# Substitutions in an antibody Fv designed against an anti-sigma factor antagonist

The target is an anti-sigma factor antagonist from Streptomyces: MALPQLNVYRHDRDDRALITLAGEIDLATAPLVRESLAECLRDGILSIDVDLTAVTFCDVGGLDAFLLASRLATDTGRTLRLHHPSRSMARVIEITGSGFLMHSVPDVGARSCRAPVVMGDAP

The starting Fv, numbered sequentially along each chain, is: VH: EVQLVQSGAEVKKPGESLKISCKGSGYTSTNSRSGWVRQMPGKGLEWMGDINFGNSYITYSEKFKVQVTISADKSISTAYLQWSSLKASDTAMYYCARMERPPWYTSLGAYQYWGQGTLVTVSS VL: DIVMTQTPLSLSVTPGQPASISCRSSQSLLSWTGFNQLHWYLQKPGQSPQLLIYKASYRFSGVPDRFSGSGSGTDFTLKISRVEAEDVGVYYCSQDVETPITFGQGTKVEIK

Folding the sequences together gives this model.
Amino acid sequence: MALPQLNVYRHDRDDRALITLAGEIDLATAPLVRESLAECLRDGILSIDVDLTAVTFCDVGGLDAFLLASRLATDTGRTLRLHHPSRSMARVIEITGSGFLMHSVPDVGARSCRAPVVMGDAP
Amino acid sequence: EVQLVQSGAEVKKPGESLKISCKGSGYTSTNSRSGWVRQMPGKGLEWMGDINFGNSYITYSEKFKVQVTISADKSISTAYLQWSSLKASDTAMYYCARMERPPWYTSLGAYQYWGQGTLVTVSS
Amino acid sequence: DIVMTQTPLSLSVTPGQPASISCRSSQSLLSWTGFNQLHWYLQKPGQSPQLLIYKASYRFSGVPDRFSGSGSGTDFTLKISRVEAEDVGVYYCSQDVETPITFGQGTKVEIK
Repeated sequence: MALPQLNVYRHDRDDRALITLAGEIDLATAPLVRESLAECLRDGILSIDVDLTAVTFCDVGGLDAFLLASRLATDTGRTLRLHHPSRSMARVIEITGSGFLMHSVPDVGARSCRAPVVMGDAP
Repeated sequence: EVQLVQSGAEVKKPGESLKISCKGSGYTSTNSRSGWVRQMPGKGLEWMGDINFGNSYITYSEKFKVQVTISADKSISTAYLQWSSLKASDTAMYYCARMERPPWYTSLGAYQYWGQGTLVTVSS
Repeated sequence: DIVMTQTPLSLSVTPGQPASISCRSSQSLLSWTGFNQLHWYLQKPGQSPQLLIYKASYRFSGVPDRFSGSGSGTDFTLKISRVEAEDVGVYYCSQDVETPITFGQGTKVEIK
């Protein structure tokens, strides 16, 4: 029996959006994540926070959704931040050099250098 | 079901100001997007801009950005389109349209609900 | 701005016969999300526009199954398998892949 592998919920407060994800993020479900993030940007949300507490799996295809959204957000002076990744997801983020997704990224110089970005599970 | 009711037809002279309204009822979300579309007599549809009720974020077509002001009052689910100084070339039908987005669902990307239109006639 | 070009601009159809309307865009309407952000509206005589098809091929609630949409990228088609009298009006394609949202010129469908 095929059940929905990912649930997406969005709650807005002023110019901030909390996206709560539950389940697995992979090639089949990544479109749902991309749509939710795209709508935040279209809606003029300045700060997107993604709660990954209930995410049990995220592959590289799923990570691409966050990387693309982060790039688009940065290009328009907005932020994207991931919260509470699983240990396996944090490892993928670390291995791929995507640690900036876990922290607010200053708009000065961030896109040209990875040195100011904290990677992995450092805290 | 969502219903959009626009303010009534207007007959104005060049140089006068005008504010028309679009009130939503039924299942409207705080994050719905309300757009304005102009249809000049005998012509097609032109998007003027829209506003997100949740954060008051406005996107204008560059063609209309200086000519009109879009605003909203989310406490009464009402969007507004406003001119400070009407021109005869503003004579048209103006539609409001709304894109609903419930918290658990992404939007369709299209305007699902449309008001009945407000005919604005500007003549000397 | 993305230019939307419809053909034909006018169409006379015998009741019960199929109709087909083409919409071409000056840029791809395929969003980074994976959806084609192309929509079809019908404006019946004296009425407001109403949504028929969203994201190229999805029928909006209450739209009869004789309406179908297809295409991707820059070429899209709306088909009516058997035209009925209530289908008379002007059909518009529209894109929302980027702002400003733009519409095609419209295709007027009449019954002969």

All structures and changes in binding described here are computed predictions, not measurements.

## Heavy-chain contacts around target Asp12 and Asp43

The first variant combines heavy-chain N31E, N52Q and R101M with light-chain I101M, and the predicted binding verdict is strongly unfavorable. In the starting design, heavy-chain Asn31 and Asn52 hydrogen-bond to target Asp12 and Asp43, respectively, and heavy-chain Arg101 forms salt bridges with both aspartates. Light-chain Ile101 only grazes target Arg42. The variant cannot be placed reliably on the target. Removing a positive charge and adding a negative one beside the aspartates is a plausible cause, although no substitution is isolated.

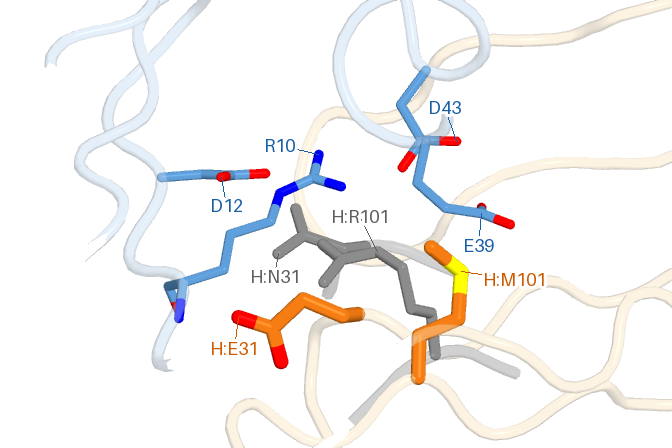
Heavy-chain R101M and N31E are shown with target Arg10, Asp12, Glu39 and Asp43, with old side chains in gray, new ones in orange and target residues in blue. The close-ups each come from a single predicted structure, whose polar contacts are dashed; the text goes by what most predictions agree on, which may be fewer bonds.

Heavy-chain N31L, R33Q and R101D with light-chain T33Y yield a binder predicted to grip the target far less firmly than the starting design. Originally, heavy-chain Arg33 pairs with target Asp43, and light-chain Thr33 hydrogen-bonds to target Arg34 and Glu35. No dependable binding mode emerges for the variant. It lacks the arginines that face the target aspartates and puts a carboxylate in place of one, which again suggests a charge mismatch.

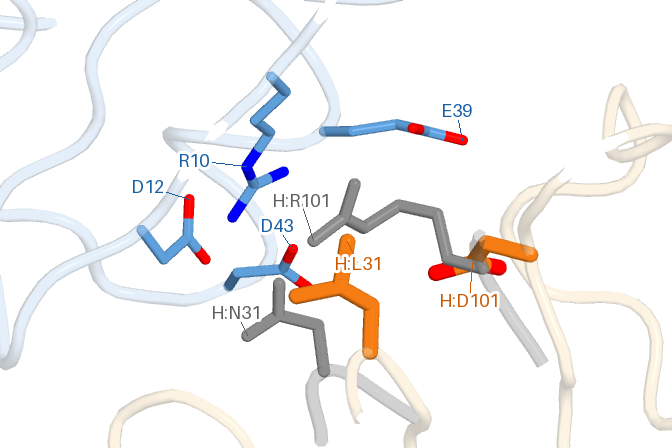
Heavy-chain R101D and N31L are overlaid on the earlier pose beside target Arg10, Asp12, Glu39 and Asp43.

Introduced together, heavy-chain R33Y, N52D and Y105H and light-chain T33V are a large setback for predicted binding. The first two replace partners of target Asp43, whereas heavy-chain Tyr105 has no stable contact to lose. Valine lacks the hydroxyl that light-chain Thr33 offers target Glu35. The modelled complex is too uncertain to show new contacts, and the starting sequence remains the working design.

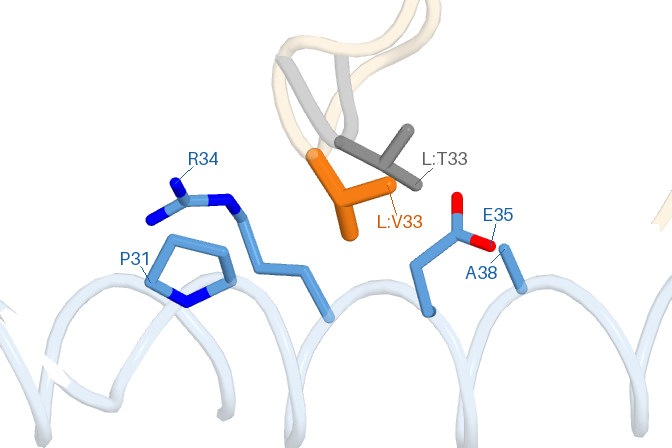
Light-chain T33V is overlaid on the earlier pose beside target Pro31, Arg34, Glu35 and Ala38.

## CDR-H2 and the target loops

Heavy-chain Y57H is evaluated alone, and the variant is predicted to bind about as tightly as the working design. Histidine rests against target Asp43 and Gly44 just as tyrosine does, so a smaller ring appears sufficient. The substitution is not retained.

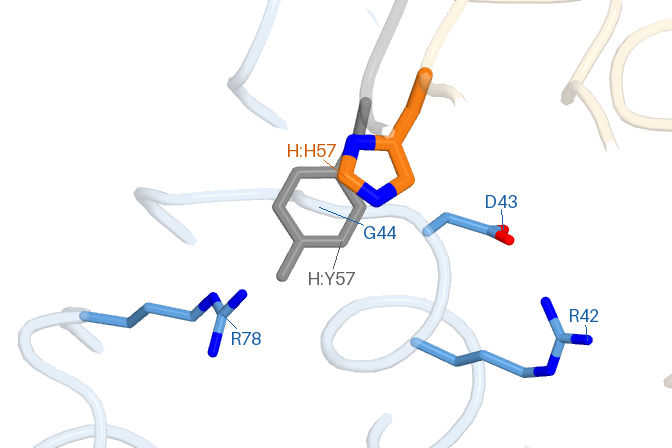
Heavy-chain Y57H is shown with target Arg42, Asp43, Gly44 and Arg78.

For heavy-chain Y57K, the computed verdict is strongly unfavorable. Lysine might seem a natural partner for target Asp43, yet the variant has no well-defined position on the target. Taken with the histidine result, this suggests that a flat ring suits this loop better than a flexible, charged chain. Tyrosine stays.

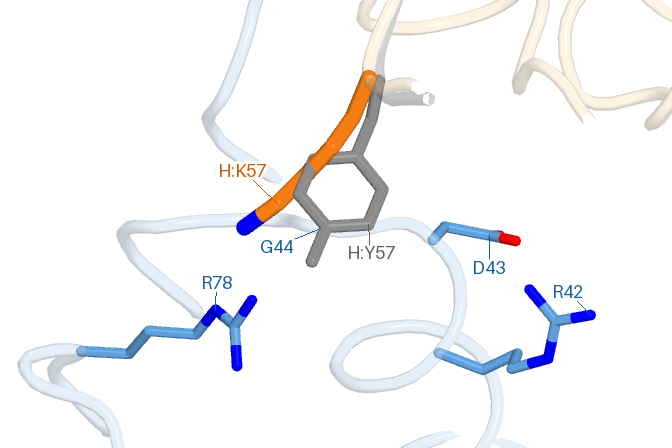
Heavy-chain Y57K is overlaid on the earlier pose beside target Arg42, Asp43, Gly44 and Arg78.

Heavy-chain N52Y yields a binder expected to grip the target far more firmly than the working design. Where asparagine hydrogen-bonds to target Asp43, tyrosine lies against that residue and hydrogen-bonds to Arg10 and Asp12 on a target strand. Heavy-chain Asn55 also gains hydrogen bonds to target Asp15 and the backbone of Gly44. The longer side chain probably helps by spanning the loop and the strand. N52Y enters the working design.

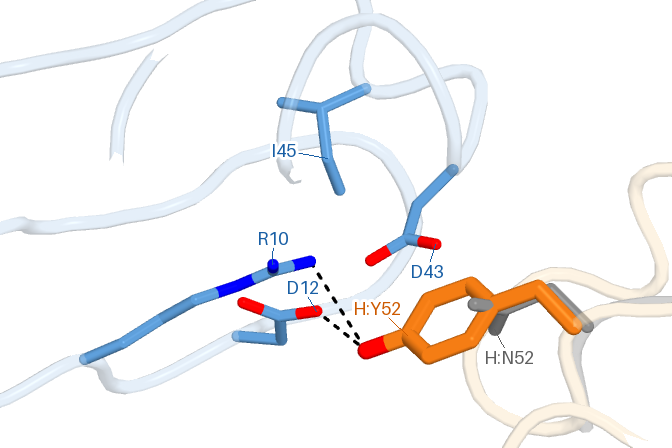
Heavy-chain N52Y is shown with target Arg10, Asp12, Asp43 and Ile45.

In this new background, heavy-chain N55D is a setback for modelled binding. Aspartate forms a salt bridge with target Arg114, and heavy-chain Trp104 gains contact with target Tyr9. However, the asparagine's hydrogen bonds to target Asp15 and the Asp43 and Gly44 backbone disappear, leaving a carboxylate against Asp15. The lost hydrogen-bond donor and the adjacent like charge probably outweigh the gains, and asparagine is kept.

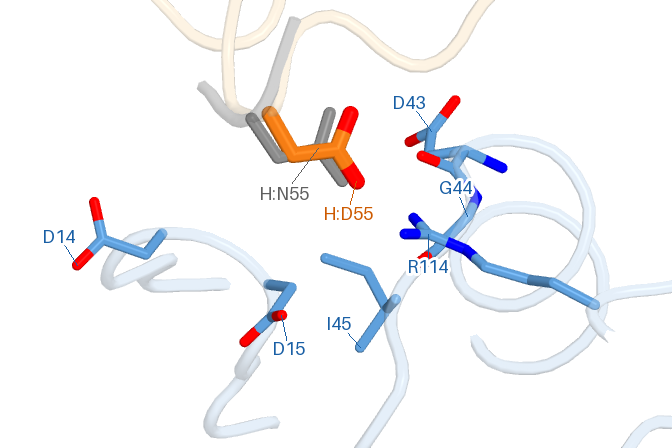
Heavy-chain N55D is shown with target Asp14, Asp15, Asp43, Gly44, Ile45 and Arg114.

## CDR-L1 and CDR-H3 along the target helix and strand

Light-chain T33V is now evaluated on its own, and predicted binding is about as tight as that of the working design. Both residues sit against target Arg34 and Glu35 and make a backbone hydrogen bond to Arg34. These contacts need no hydroxyl, which may explain why the similarly shaped valine is tolerated, although light-chain Trp32 loses contact with target Ala69. Threonine remains.

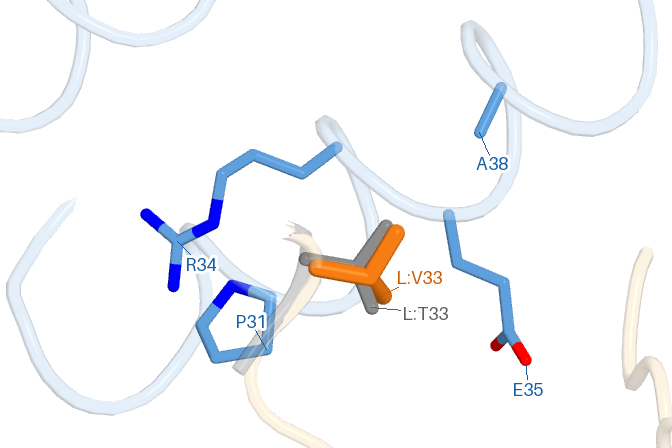
Light-chain T33V is shown with target Pro31, Arg34, Glu35 and Ala38.

For heavy-chain T106V, the predicted binding verdict is neutral. Threonine only brushes target Leu32, Glu35 and Ser36, whereas valine settles against Glu35, and heavy-chain Trp104 meets target Tyr9. The closer packing brings no evident benefit, and the substitution is not adopted here.

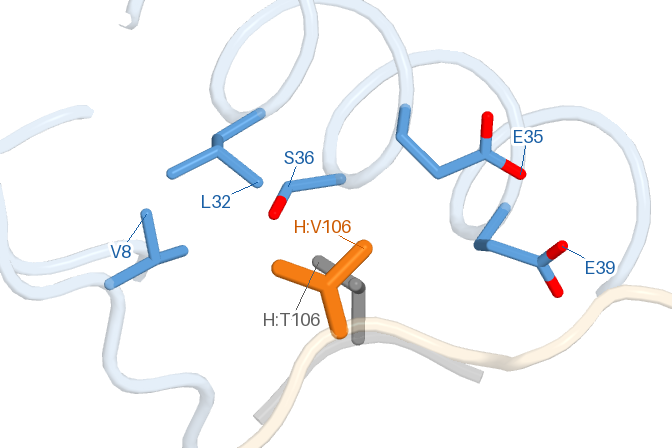
Heavy-chain T106V is shown with target Val8, Leu32, Glu35, Ser36 and Glu39.

Heavy-chain Y105G yields a binder computed to hold the target more firmly than the working design. Tyrosine makes only marginal contact with target Val8, but glycine forms a backbone-to-backbone hydrogen bond with it. Removing the side chain may let the loop approach the strand more closely. Heavy-chain Arg101 also exchanges its salt bridges with target Glu39 and Asp43 for one with Asp12 and comes against Arg10, while heavy-chain Thr106 gains contact with target Glu39. Y105G is carried forward.

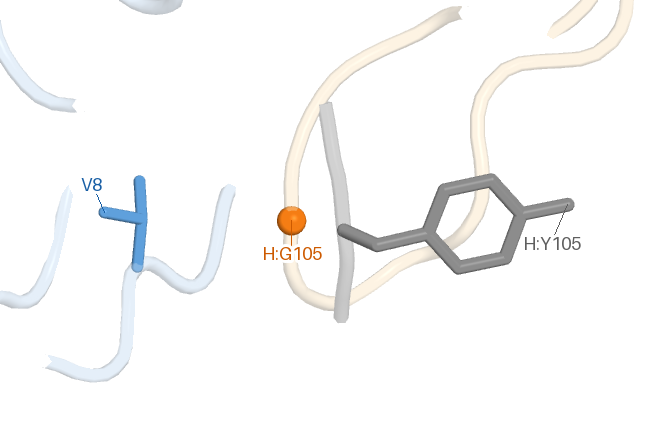
Heavy-chain Y105G is shown with target Val8.

## The target's acidic residues and their neighbors

Introduced together, heavy-chain R33K, Y57V, R101K and S107V are a large setback for predicted binding. Both lysines form salt bridges, Lys33 with target Asp43 and Lys101 with target Glu39 and Asp43. However, heavy-chain Val57 scarcely reaches the target loop, and heavy-chain Val107 loses the serine's hydrogen bonds to target Glu39. Heavy-chain Asp50 and Thr59 also release target Arg42, and heavy-chain Asn55 releases target Asp15. Conserving charge thus seems insufficient, although no single substitution can be blamed. None is kept.

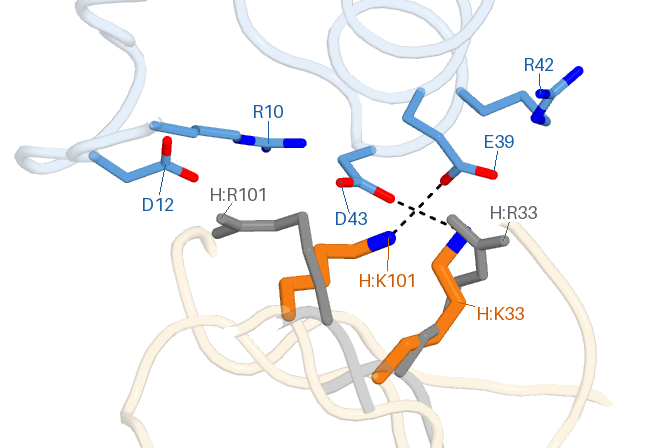
Heavy-chain R101K and R33K are shown with target Arg10, Asp12, Glu39, Arg42 and Asp43.

With light-chain Q37R, the resulting Fv is modelled to bind about as tightly as the working design. A hydrogen bond to target Glu35 becomes a salt bridge. Light-chain Lys55 already pairs with that glutamate in the starting design, so another positive charge may add little. Glutamine is retained.

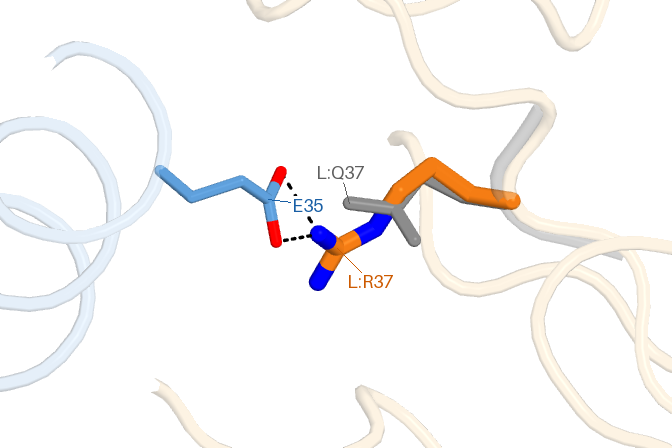
Light-chain Q37R is shown with target Glu35.

For heavy-chain R101L, the computed binding verdict is unfavorable. Arginine forms a salt bridge with target Asp12 and lies against target Arg10, whereas leucine makes only glancing contact with target Asp43. The salt bridge and packing appear to be worth more than relief from the like charge of Arg10. Arginine stays in the working design.

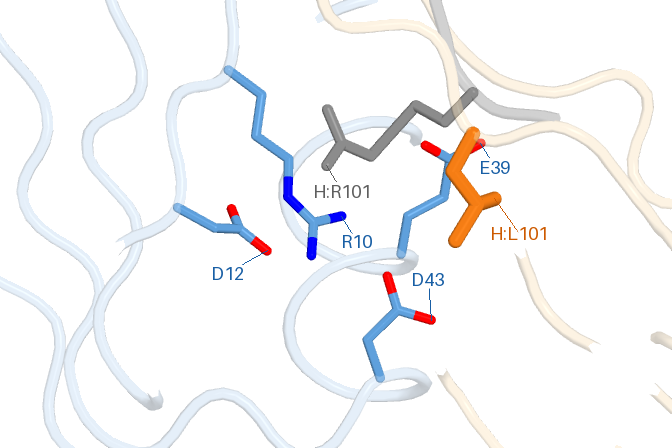
Heavy-chain R101L is shown with target Arg10, Asp12, Glu39 and Asp43.

Heavy-chain R33L, G54N and T106V with light-chain N36I yield a binder predicted to grip the target more firmly than the working design. Heavy-chain Leu33 gives up the salt bridge with target Asp43 but also removes a positive charge from beside target Arg42. Heavy-chain Asn54 skims target Asp12, Arg13 and Asp14, where glycine skims only Asp14. Heavy-chain Val106 keeps the threonine's packing against target Glu35 and Ser36, but not Leu32 or Glu39. Light-chain position 36 has no persistent contact before or after.

Elsewhere, heavy-chain Arg101 shifts its packing from target Arg10 to Glu39 and Asp43 and gains a salt bridge with Glu39. Heavy-chain Asn55 and Thr59 lose hydrogen bonds to target Asp15 and Arg42, respectively. Reduced repulsion and the repositioned arginine may explain the gain, but no substitution can be credited individually, and T106V alone is neutral in an earlier background. All four are retained.

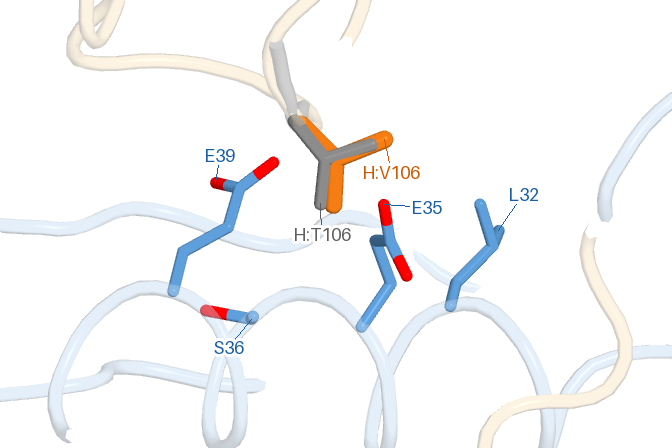
Heavy-chain T106V is shown with target Leu32, Glu35, Ser36 and Glu39.

## The interface as a whole

The best design carries heavy-chain R33L, N52Y, G54N, Y105G and T106V and light-chain N36I. Its interface is modelled with confidence, and it is predicted to bind far better than the starting design.

Its sequence is: VH: EVQLVQSGAEVKKPGESLKISCKGSGYTSTNSLSGWVRQMPGKGLEWMGDIYFNNSYITYSEKFKVQVTISADKSISTAYLQWSSLKASDTAMYYCARMERPPWGVSLGAYQYWGQGTLVTVSS VL: DIVMTQTPLSLSVTPGQPASISCRSSQSLLSWTGFIQLHWYLQKPGQSPQLLIYKASYRFSGVPDRFSGSGSGTDFTLKISRVEAEDVGVYYCSQDVETPITFGQGTKVEIK

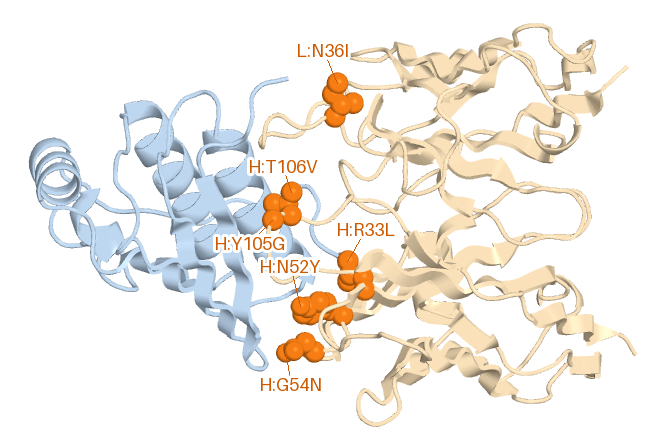
The whole final complex is shown with the target in pale blue, the binder in pale orange and side chains that differ from the start as orange spheres.

Along the target strand, the predictions favor a long side chain that can hydrogen-bond and a loop that can pair through its backbone. Heavy-chain Tyr52 reaches target Arg10 and Asp12 while resting on Asp43, and heavy-chain Pro103 and Gly105 bond to the backbone of target Arg10 and Val8. At the target's Asp43–Gly44 turn, they favor a neutral hydrogen-bond donor at heavy-chain position 55 and a ring at 57.

The target helix calls for matched charges and polar groups. Heavy-chain Arg101 meets target Glu39 and Asp43, heavy-chain Ser107 meets target Glu39, and heavy-chain Asp50 meets target Arg42. Light-chain Thr33, Phe35, Gln37 and Lys55 surround target Glu35, while light-chain Trp32 covers a largely hydrophobic patch that includes target Ala38, Leu68 and Leu72. Several of these positions are never varied, so their importance is inferred from contacts alone.

On the heavy chain, the predictions disfavor aspartate at 55, lysine at 57, leucine at 101, and replacing several polar partners of the target's acidic residues at once. A new salt bridge does not by itself ensure better predicted binding, particularly when it displaces existing hydrogen bonds.